# Designing a minibinder against a Streptomyces acyl carrier protein

The starting design is a helical minibinder of 75 residues that lays helices 1 and 3 against its target, a putative acyl carrier protein from Streptomyces. All structures and outcomes here are computed predictions, with no binding measurements behind them.

Target sequence: MSVQFEQLKEILVTRLRVAEEQVTPEATWEDIELDSLAMVELSLMLEENCGLQIGDDELLETPTISDMVRLMEERSTKA

Starting binder: SLSGPEAAMAALRQLPKDLRRVLRAVRGVLKNFPPEESVKRLRAIRGQADRIIKSPYMAERLRERLQEIIDELQQ

A model of the two together, with the target as the first chain:
């Protein structure tokens, strides 16, 4: 729905080969079968495409897709 | 001193950092070298996976991922 959600969905589907129907706000990374390697790849893709710098601890703090989208939204508005 | 559980937790925290370092190196190779030279360099990184990544499971996953990238470069 949000711009950030659609950006994340596109990366998950096109780059990380996640099935589009699995990309829901409540899904966990485990639900869509992303392991630690894939999560680090995701963080690097977000840095490259969105300028978002996500630390390793922040990955642990965002267990679901909606949690990541919320982090992306927070960082895009810059307080 | 570190106990078994504390050593396991420290290793889990180090794993993302080591993976990030390797994947940044892989991206640098892909950016700076043509496909044939990239394959050669990625094979070298793949051969060192157990030295770089202390988790045997994740070292195997890294080797598999590097092989996928190598295969794509040769297509």
């Amino acid at each position: 729905m949000s711009v950030q959600f659609e950006q994340l969905k596109e990366i998950l589907v096109t780059r990380l080969r996640v099935a589009e129907e699995q990309v829901t706000p409540e899904a966990t990374w485990e639900d869509i079968e992303l392991d630690s390697l894939a999560m680090v790849e995701l963080s690097l893709m977000l840095e490259e495409n969105c300028g978002l710098q996500i630390g390793d601890d922040e990955l642990l703090e965002t267990p679901t897709i909606s949690d990541m989208v919320r982090l992306m939204e927070e960082r895009s508005t810059k307080a | 001193s570190l106990s078994g559980p504390e050593a396991a937790m420290a290793a889990l925290r180090q794993l993302p950092k080591d993976l990030r370092r390797v994947l940044r190196a892989v991206r640098g190779v892909l950016k700076n070298f043509p496909p044939e030279e990239s394959v050669k360099r990625l094979r070298a990184i793949r051969g060192q996976a157990d030295r770089i990544i202390k988790s045997p499971y994740m070292a195997e996953r890294l080797r598999e991922r590097l092989q996928e990238i190598i295969d794509e470069l040769q297509q």

Residues belong to the binder unless marked as the target's. Leu19 and Leu23 cover a hydrophobic patch formed by target Leu37, Val40 and Leu44. Beside them, Arg20, Arg24 and Arg27 form salt bridges with the target's acidic Glu47, Glu48 and Asp56. From helix 3, Arg61 and Arg65 reach target Asp35 and Glu41. Each round alters the best design so far, called the parent, and is judged against it.

## The flank around target Glu47 and Asp56

Round 1 combines P16I, R24D and M58I. Pro16 rests against target Asp56, Arg24 meets target Leu44 and Glu47, and Met58 touches target Ser36 and Leu37. The predicted interface is far worse than the parent's. No reliable bound arrangement emerges, and the effects of the three changes cannot be separated.

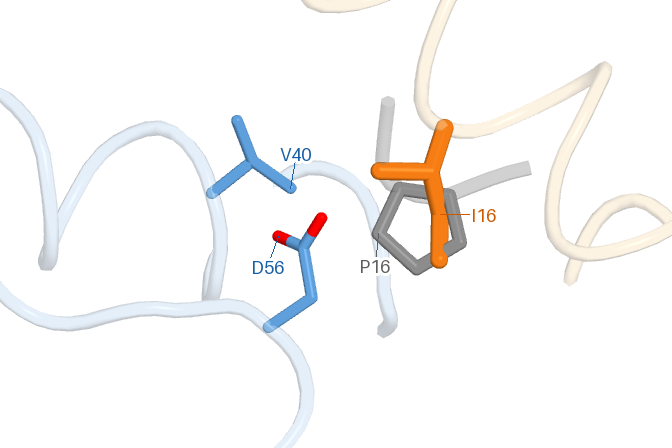
P16I is overlaid on the parent's pose near target Val40 and Asp56, with the old side chain gray, the new one orange and target residues blue. Dashes in these pictures mark polar contacts in a single prediction; the discussion ignores those that don't recur across predictions.

Round 2 makes R24D alone, replacing the arginine that lies across target Leu44 and pairs with target Glu47. With this change, the complex is expected to be much less stable. The binder again has no dependable placement, plausibly because aspartate brings negative charge to an acidic surface. This change could by itself account for round 1.

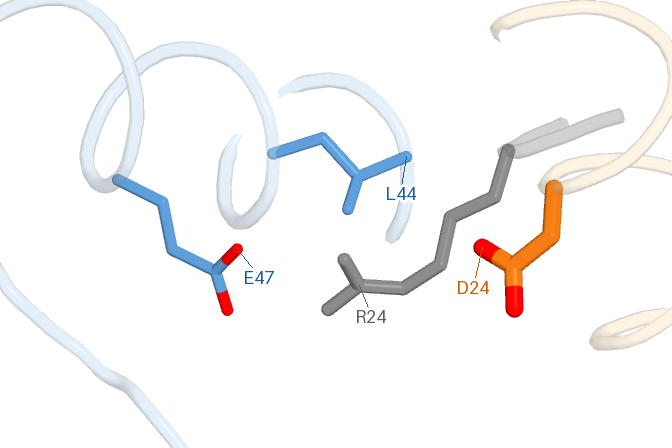
R24D is overlaid on the parent's pose beside target Leu44 and Glu47.

Round 3 joins P16F, V29I and M58I. Pro16 touches target Asp56 and Met58 touches target Ser36 and Leu37, while Val29 has no regular partner. Predicted engagement is severely impaired. The bound geometry is too uncertain to reveal why.

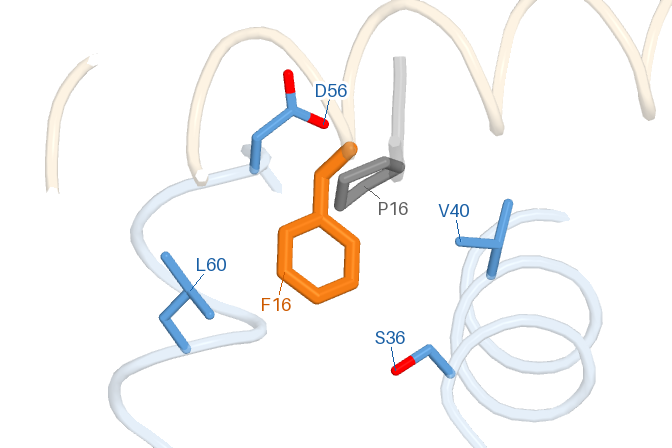
P16F is shown with target Ser36, Val40, Asp56 and Leu60.

Round 4 makes P16F and M58I at those same contacts, now with R63K outside the interface. The model suggests much looser binding, again without a trustworthy pose. Suspicion falls on the shared changes: phenylalanine may be too bulky, or branched isoleucine may substitute poorly for flexible methionine.

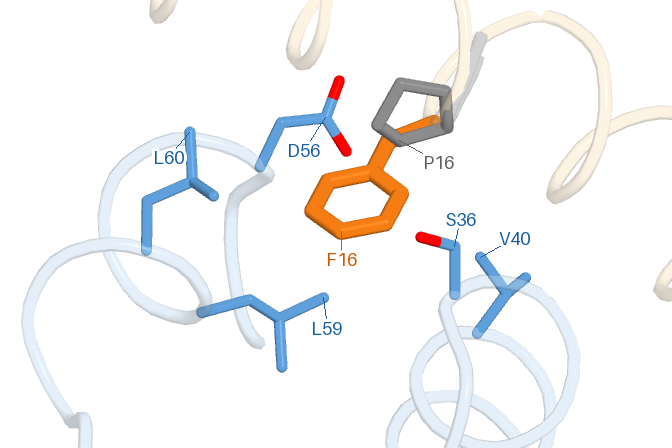
P16F appears among target Ser36, Val40, Asp56, Leu59 and Leu60.

Round 5 introduces P16I, K31R and Y57R. Of the old residues, only Pro16 has a consistent partner, target Asp56. The predicted interface is far better, and this design becomes the parent. Ile16 reaches target Val40 and Leu60 as well as Asp56, and Arg31 forms a salt bridge with target Glu48. Arg57 makes no lasting contact, while Met58 shifts from target Ser36 and Leu37 to Asp35. Wider hydrophobic coverage and the added charge pair probably help, although neither is tested alone.

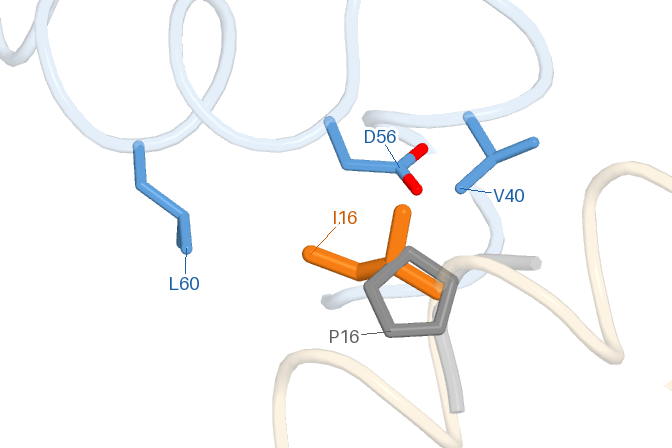
P16I is shown with target Val40, Asp56 and Leu60.

## Helix 3 and the interface rim

Round 6 makes L62T, where leucine leans against target Leu37. The complex is expected to be about as stable as before, so the parent stays. Threonine only grazes target Leu37, but Met58 returns to that residue, which may compensate.

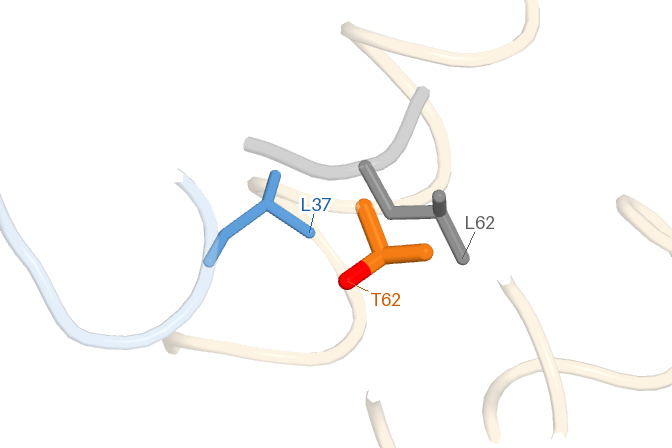
L62T appears beside target Leu37.

Round 7 combines A10L, R63K and L66I, at positions without sustained target contact. Predicted engagement is essentially preserved, and the changes are not kept. The new side chains also stay clear of the target, which likely explains the result.

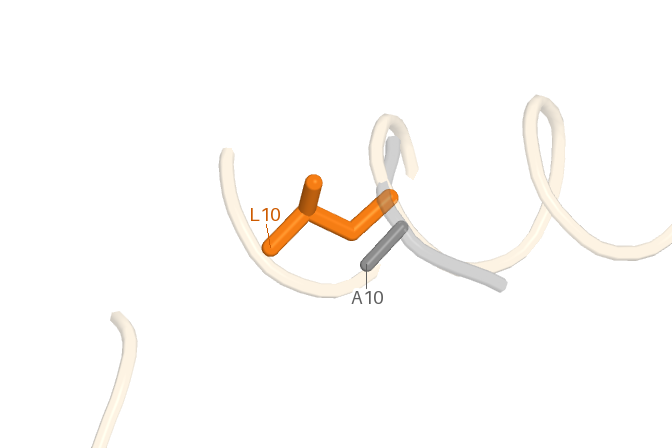
A10L is shown with no target residue near enough to draw.

Round 8 applies R31K, A59P and E72Q. Arg31 pairs with target Glu48, whereas Ala59 and Glu72 lack regular partners. The modeled complex suggests much looser binding. Lys31 does not hold the salt bridge, and Arg65 loses its packing against target Glu41. The missing bridge may matter, but proline could also distort helix 3.

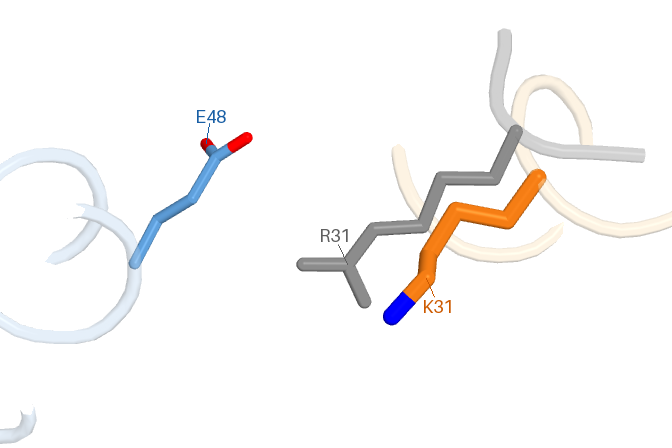
R31K appears near target Glu48.

## The hydrophobic patch and its charged border

Round 9 brings together L15F, L19E and R20Q. Leu15 brushes target Ser36, and Leu19 covers target Ser36, Leu37 and Val40. Arg20 lies on target Val40, pairs with target Asp56, and hydrogen bonds to the target's Ser43 and Ile54 backbone. The predicted interface is far worse than the parent's, with no reliable placement. Burying a carboxylate and removing the arginine's network are both plausible causes.

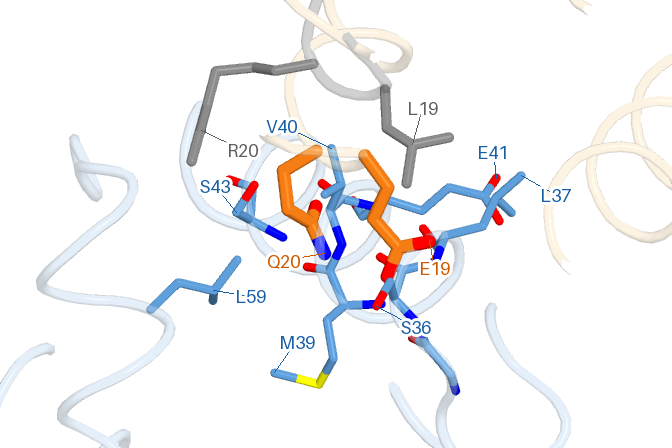
R20Q and L19E are overlaid on the parent's pose near target residues including Ser36, Leu37, Val40 and Ser43.

Round 10 tests K17R, L23F and L62I. Lys17 skims target Asp56, Leu23 sits against target Val40 and Glu41, and Leu62 meets target Leu37. The complex is expected to be less stable. Arg17 gains a salt bridge to target Asp56, but Phe23 trades target Val40 for Leu37, which Ile62 now scarcely reaches. Arg27 also comes near the like charge of target Arg15. Together these disturbances may outweigh the new bridge.

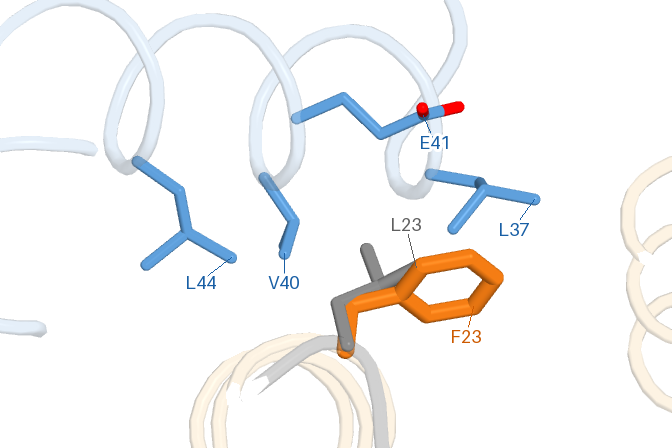
L23F is shown with target Leu37, Val40, Glu41 and Leu44.

Round 11 makes R24F, at the arginine contacting target Leu44 and Glu47. Predicted engagement is roughly preserved, and the parent stands. Phenylalanine gives up the salt bridge but still covers target Leu44. The penalty in round 2 therefore seems to reflect aspartate's charge or poor packing more than the absent bridge.

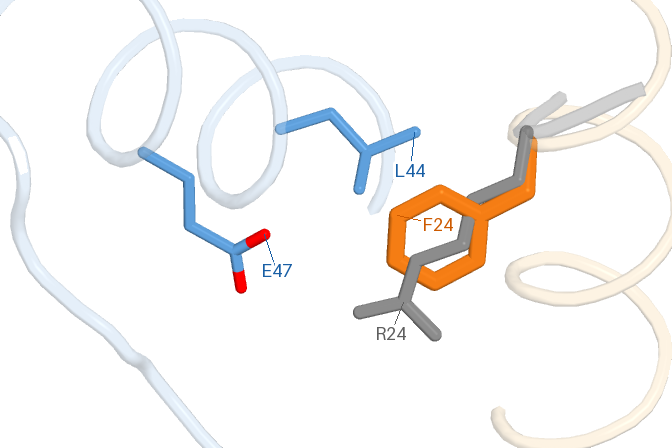
R24F appears beside target Leu44 and Glu47.

Round 12 introduces R61I, where arginine pairs with target Asp35. The modeled complex suggests looser binding. Ile61 settles against target Leu37, and Leu23 and Met58 pick up hydrophobic contacts, but these apparently cannot replace the salt bridge.

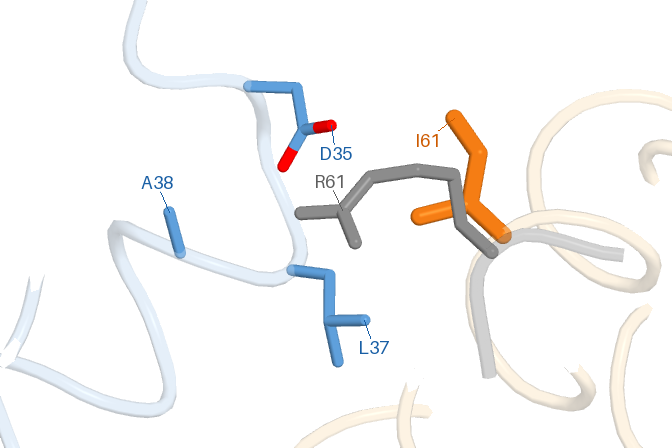
R61I is shown with target Asp35, Leu37 and Ala38.

Round 13 makes K17N, at a lysine in marginal contact with target Asp56. The predicted interface is about equal to that of the parent, which is retained. Asn17 hydrogen bonds to that aspartate, perhaps gaining little because water competes for such bonds.

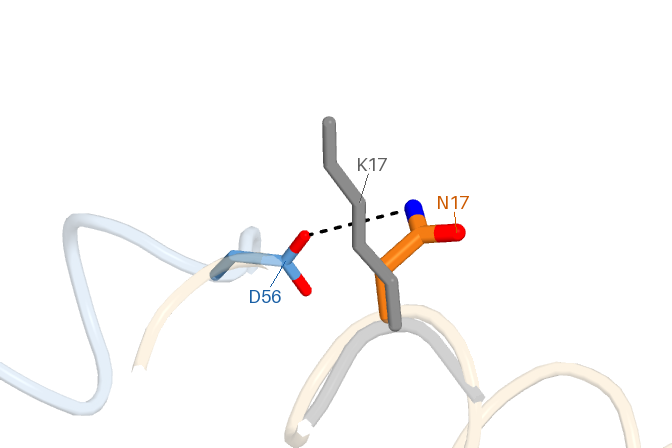
K17N appears beside target Asp56.

Round 14 tests R65E. Arg65 lies along target Leu37 and Glu41, forming a salt bridge with the latter. The complex is expected to be less stable. Glu65 now sits close to target Glu41, suggesting repulsion, and Arg31 loses its bridge to target Glu48.

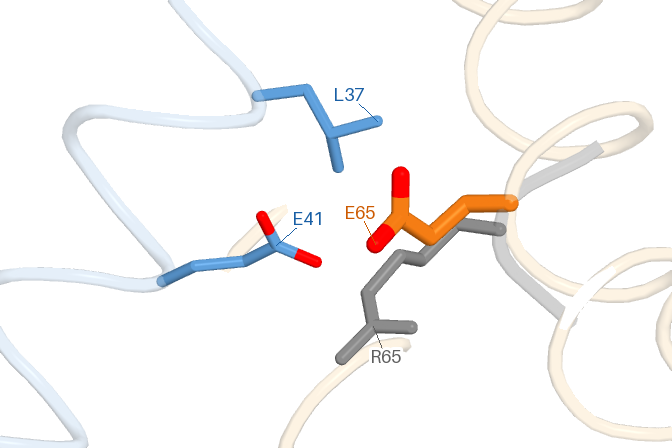
R65E is shown with target Leu37 and Glu41.

Round 15 combines R20I, L23W and R65N. Arg20 links target Val40, Ser43, Ile54 and Asp56, Leu23 meets target Val40 and Glu41, and Arg65 spans target Leu37 and Glu41. Predicted engagement is severely impaired, and the binder finds no convincing position. Removing two charge pairs while crowding the center with tryptophan may be responsible.

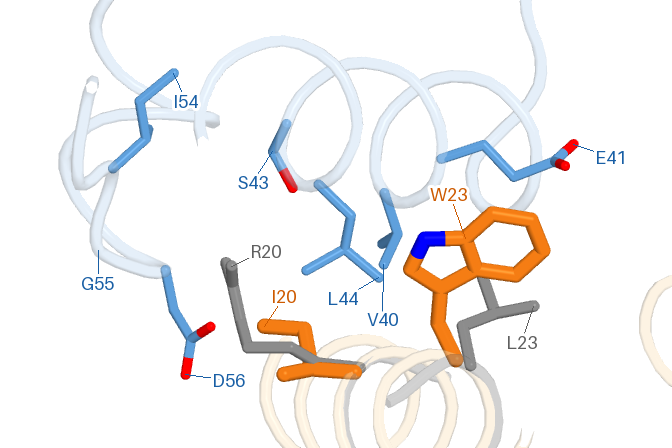
R20I and L23W are overlaid on the parent's pose near target residues including Val40, Glu41, Ser43 and Asp56.

## From target Ser36 to Leu60, and the outer surface

Round 16 makes L15V, where leucine lightly touches target Ser36. The modeled complex suggests essentially unchanged binding, so the parent remains. Valine loses the contact, which presumably contributes little.

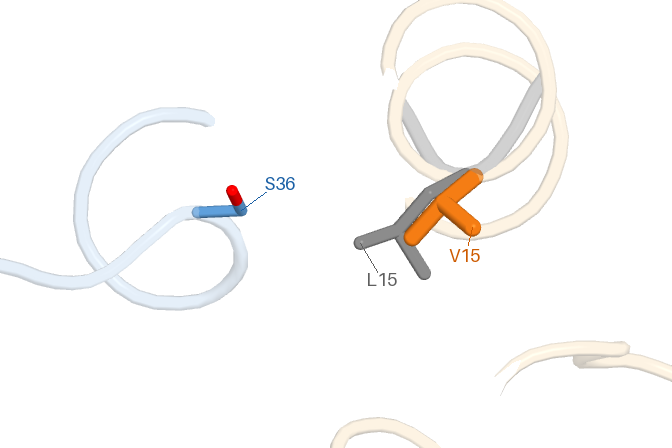
L15V appears near target Ser36.

Round 17 introduces M9Y, where methionine lightly touches target Leu60. The predicted interface is better, and this design becomes the parent. Tyr9 rests against target Leu60 and hydrogen bonds to target Asp57, while Met58 leaves target Asp35. Tyrosine likely suits this spot because it offers a ring to the leucine and a hydroxyl to the neighboring acid.

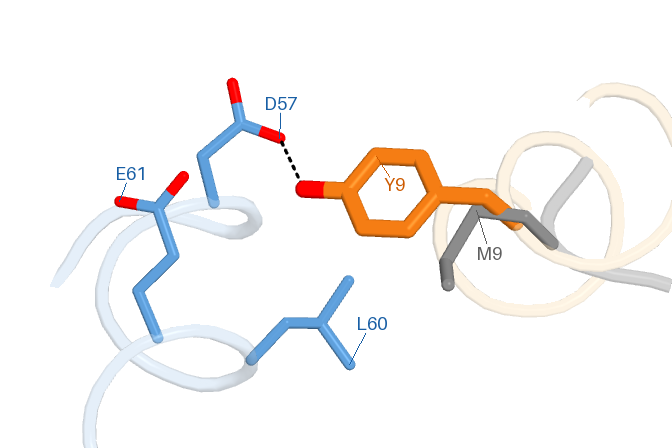
M9Y is shown with target Asp57, Leu60 and Glu61.

Round 18 tests L19A, at the leucine spanning target Ser36, Leu37 and Val40. The complex is expected to be less stable. Alanine reaches only target Val40, and both Leu62 and Arg65 lose contact with target Leu37. A methyl group appears too small to fill this space.

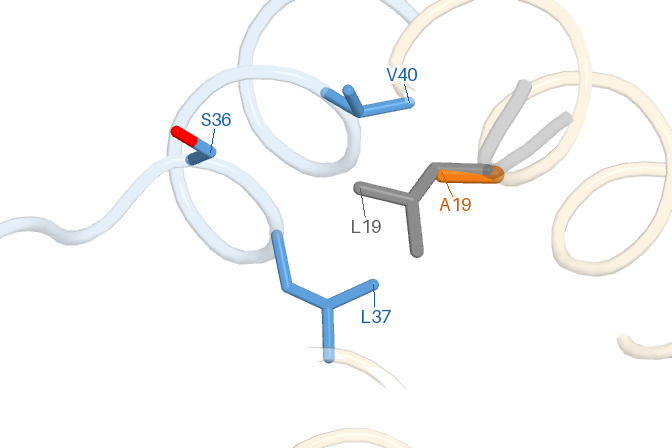
L19A appears with target Ser36, Leu37 and Val40.

Round 19 makes D71E, at a helix 3 position with no regular target partner. Predicted engagement is about the same, and the change is not kept. Glu71 also stays out of contact, and a new salt bridge between Arg27 and target Glu47 brings no evident benefit.

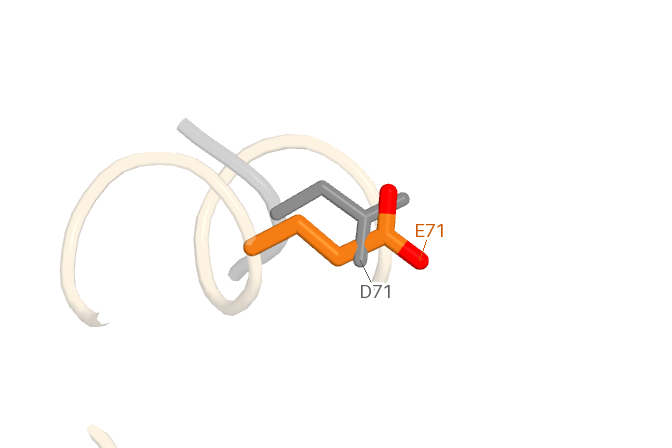
D71E is shown with no target residue near enough to draw.

## The whole interface

The best design is that of round 17, carrying M9Y together with P16I, K31R and Y57R from round 5. It is predicted to bind far better than the starting design, and its interface is modeled with confidence.

Final binder: SLSGPEAAYAALRQLIKDLRRVLRAVRGVLRNFPPEESVKRLRAIRGQADRIIKSPRMAERLRERLQEIIDELQQ

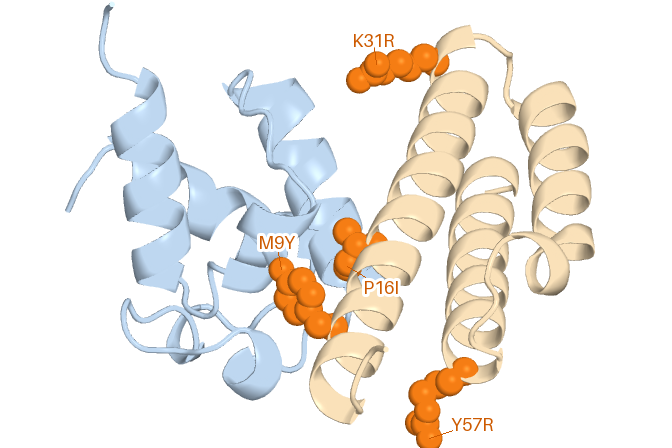
The final complex has the target in pale blue and the binder in pale orange, with side chains that differ from the start as orange spheres.

For this target, the predictions favor a hydrophobic center bordered by arginines. Ile16, Leu19 and Leu23 supply medium-sized aliphatic side chains around target Val40. Tyr9 extends the interface to target Asp57 and Leu60, alongside Leu12 and Arg13, and is the only predicted gain traced to a single change.

At the border, the models favor Arg61 opposite target Asp35 and Arg65 opposite target Glu41. Arg20 at target Asp56, and Arg27 and Arg31 at target Glu48, fit the same pattern, though their support, like that for Ile16 and Leu23, comes from contacts or combined changes. Position 24 accepts arginine or phenylalanine over target Leu44, and positions 15, 17 and 62 tolerate the smaller residues tried.

The predictions argue against acidic residues at 24 or 65, shrinking Leu19, and trading the Arg61 salt bridge for hydrophobic contact. Less certainly, they discourage large aromatics at 16 or 23, an acid at 19, isoleucine at 58 and proline at 59.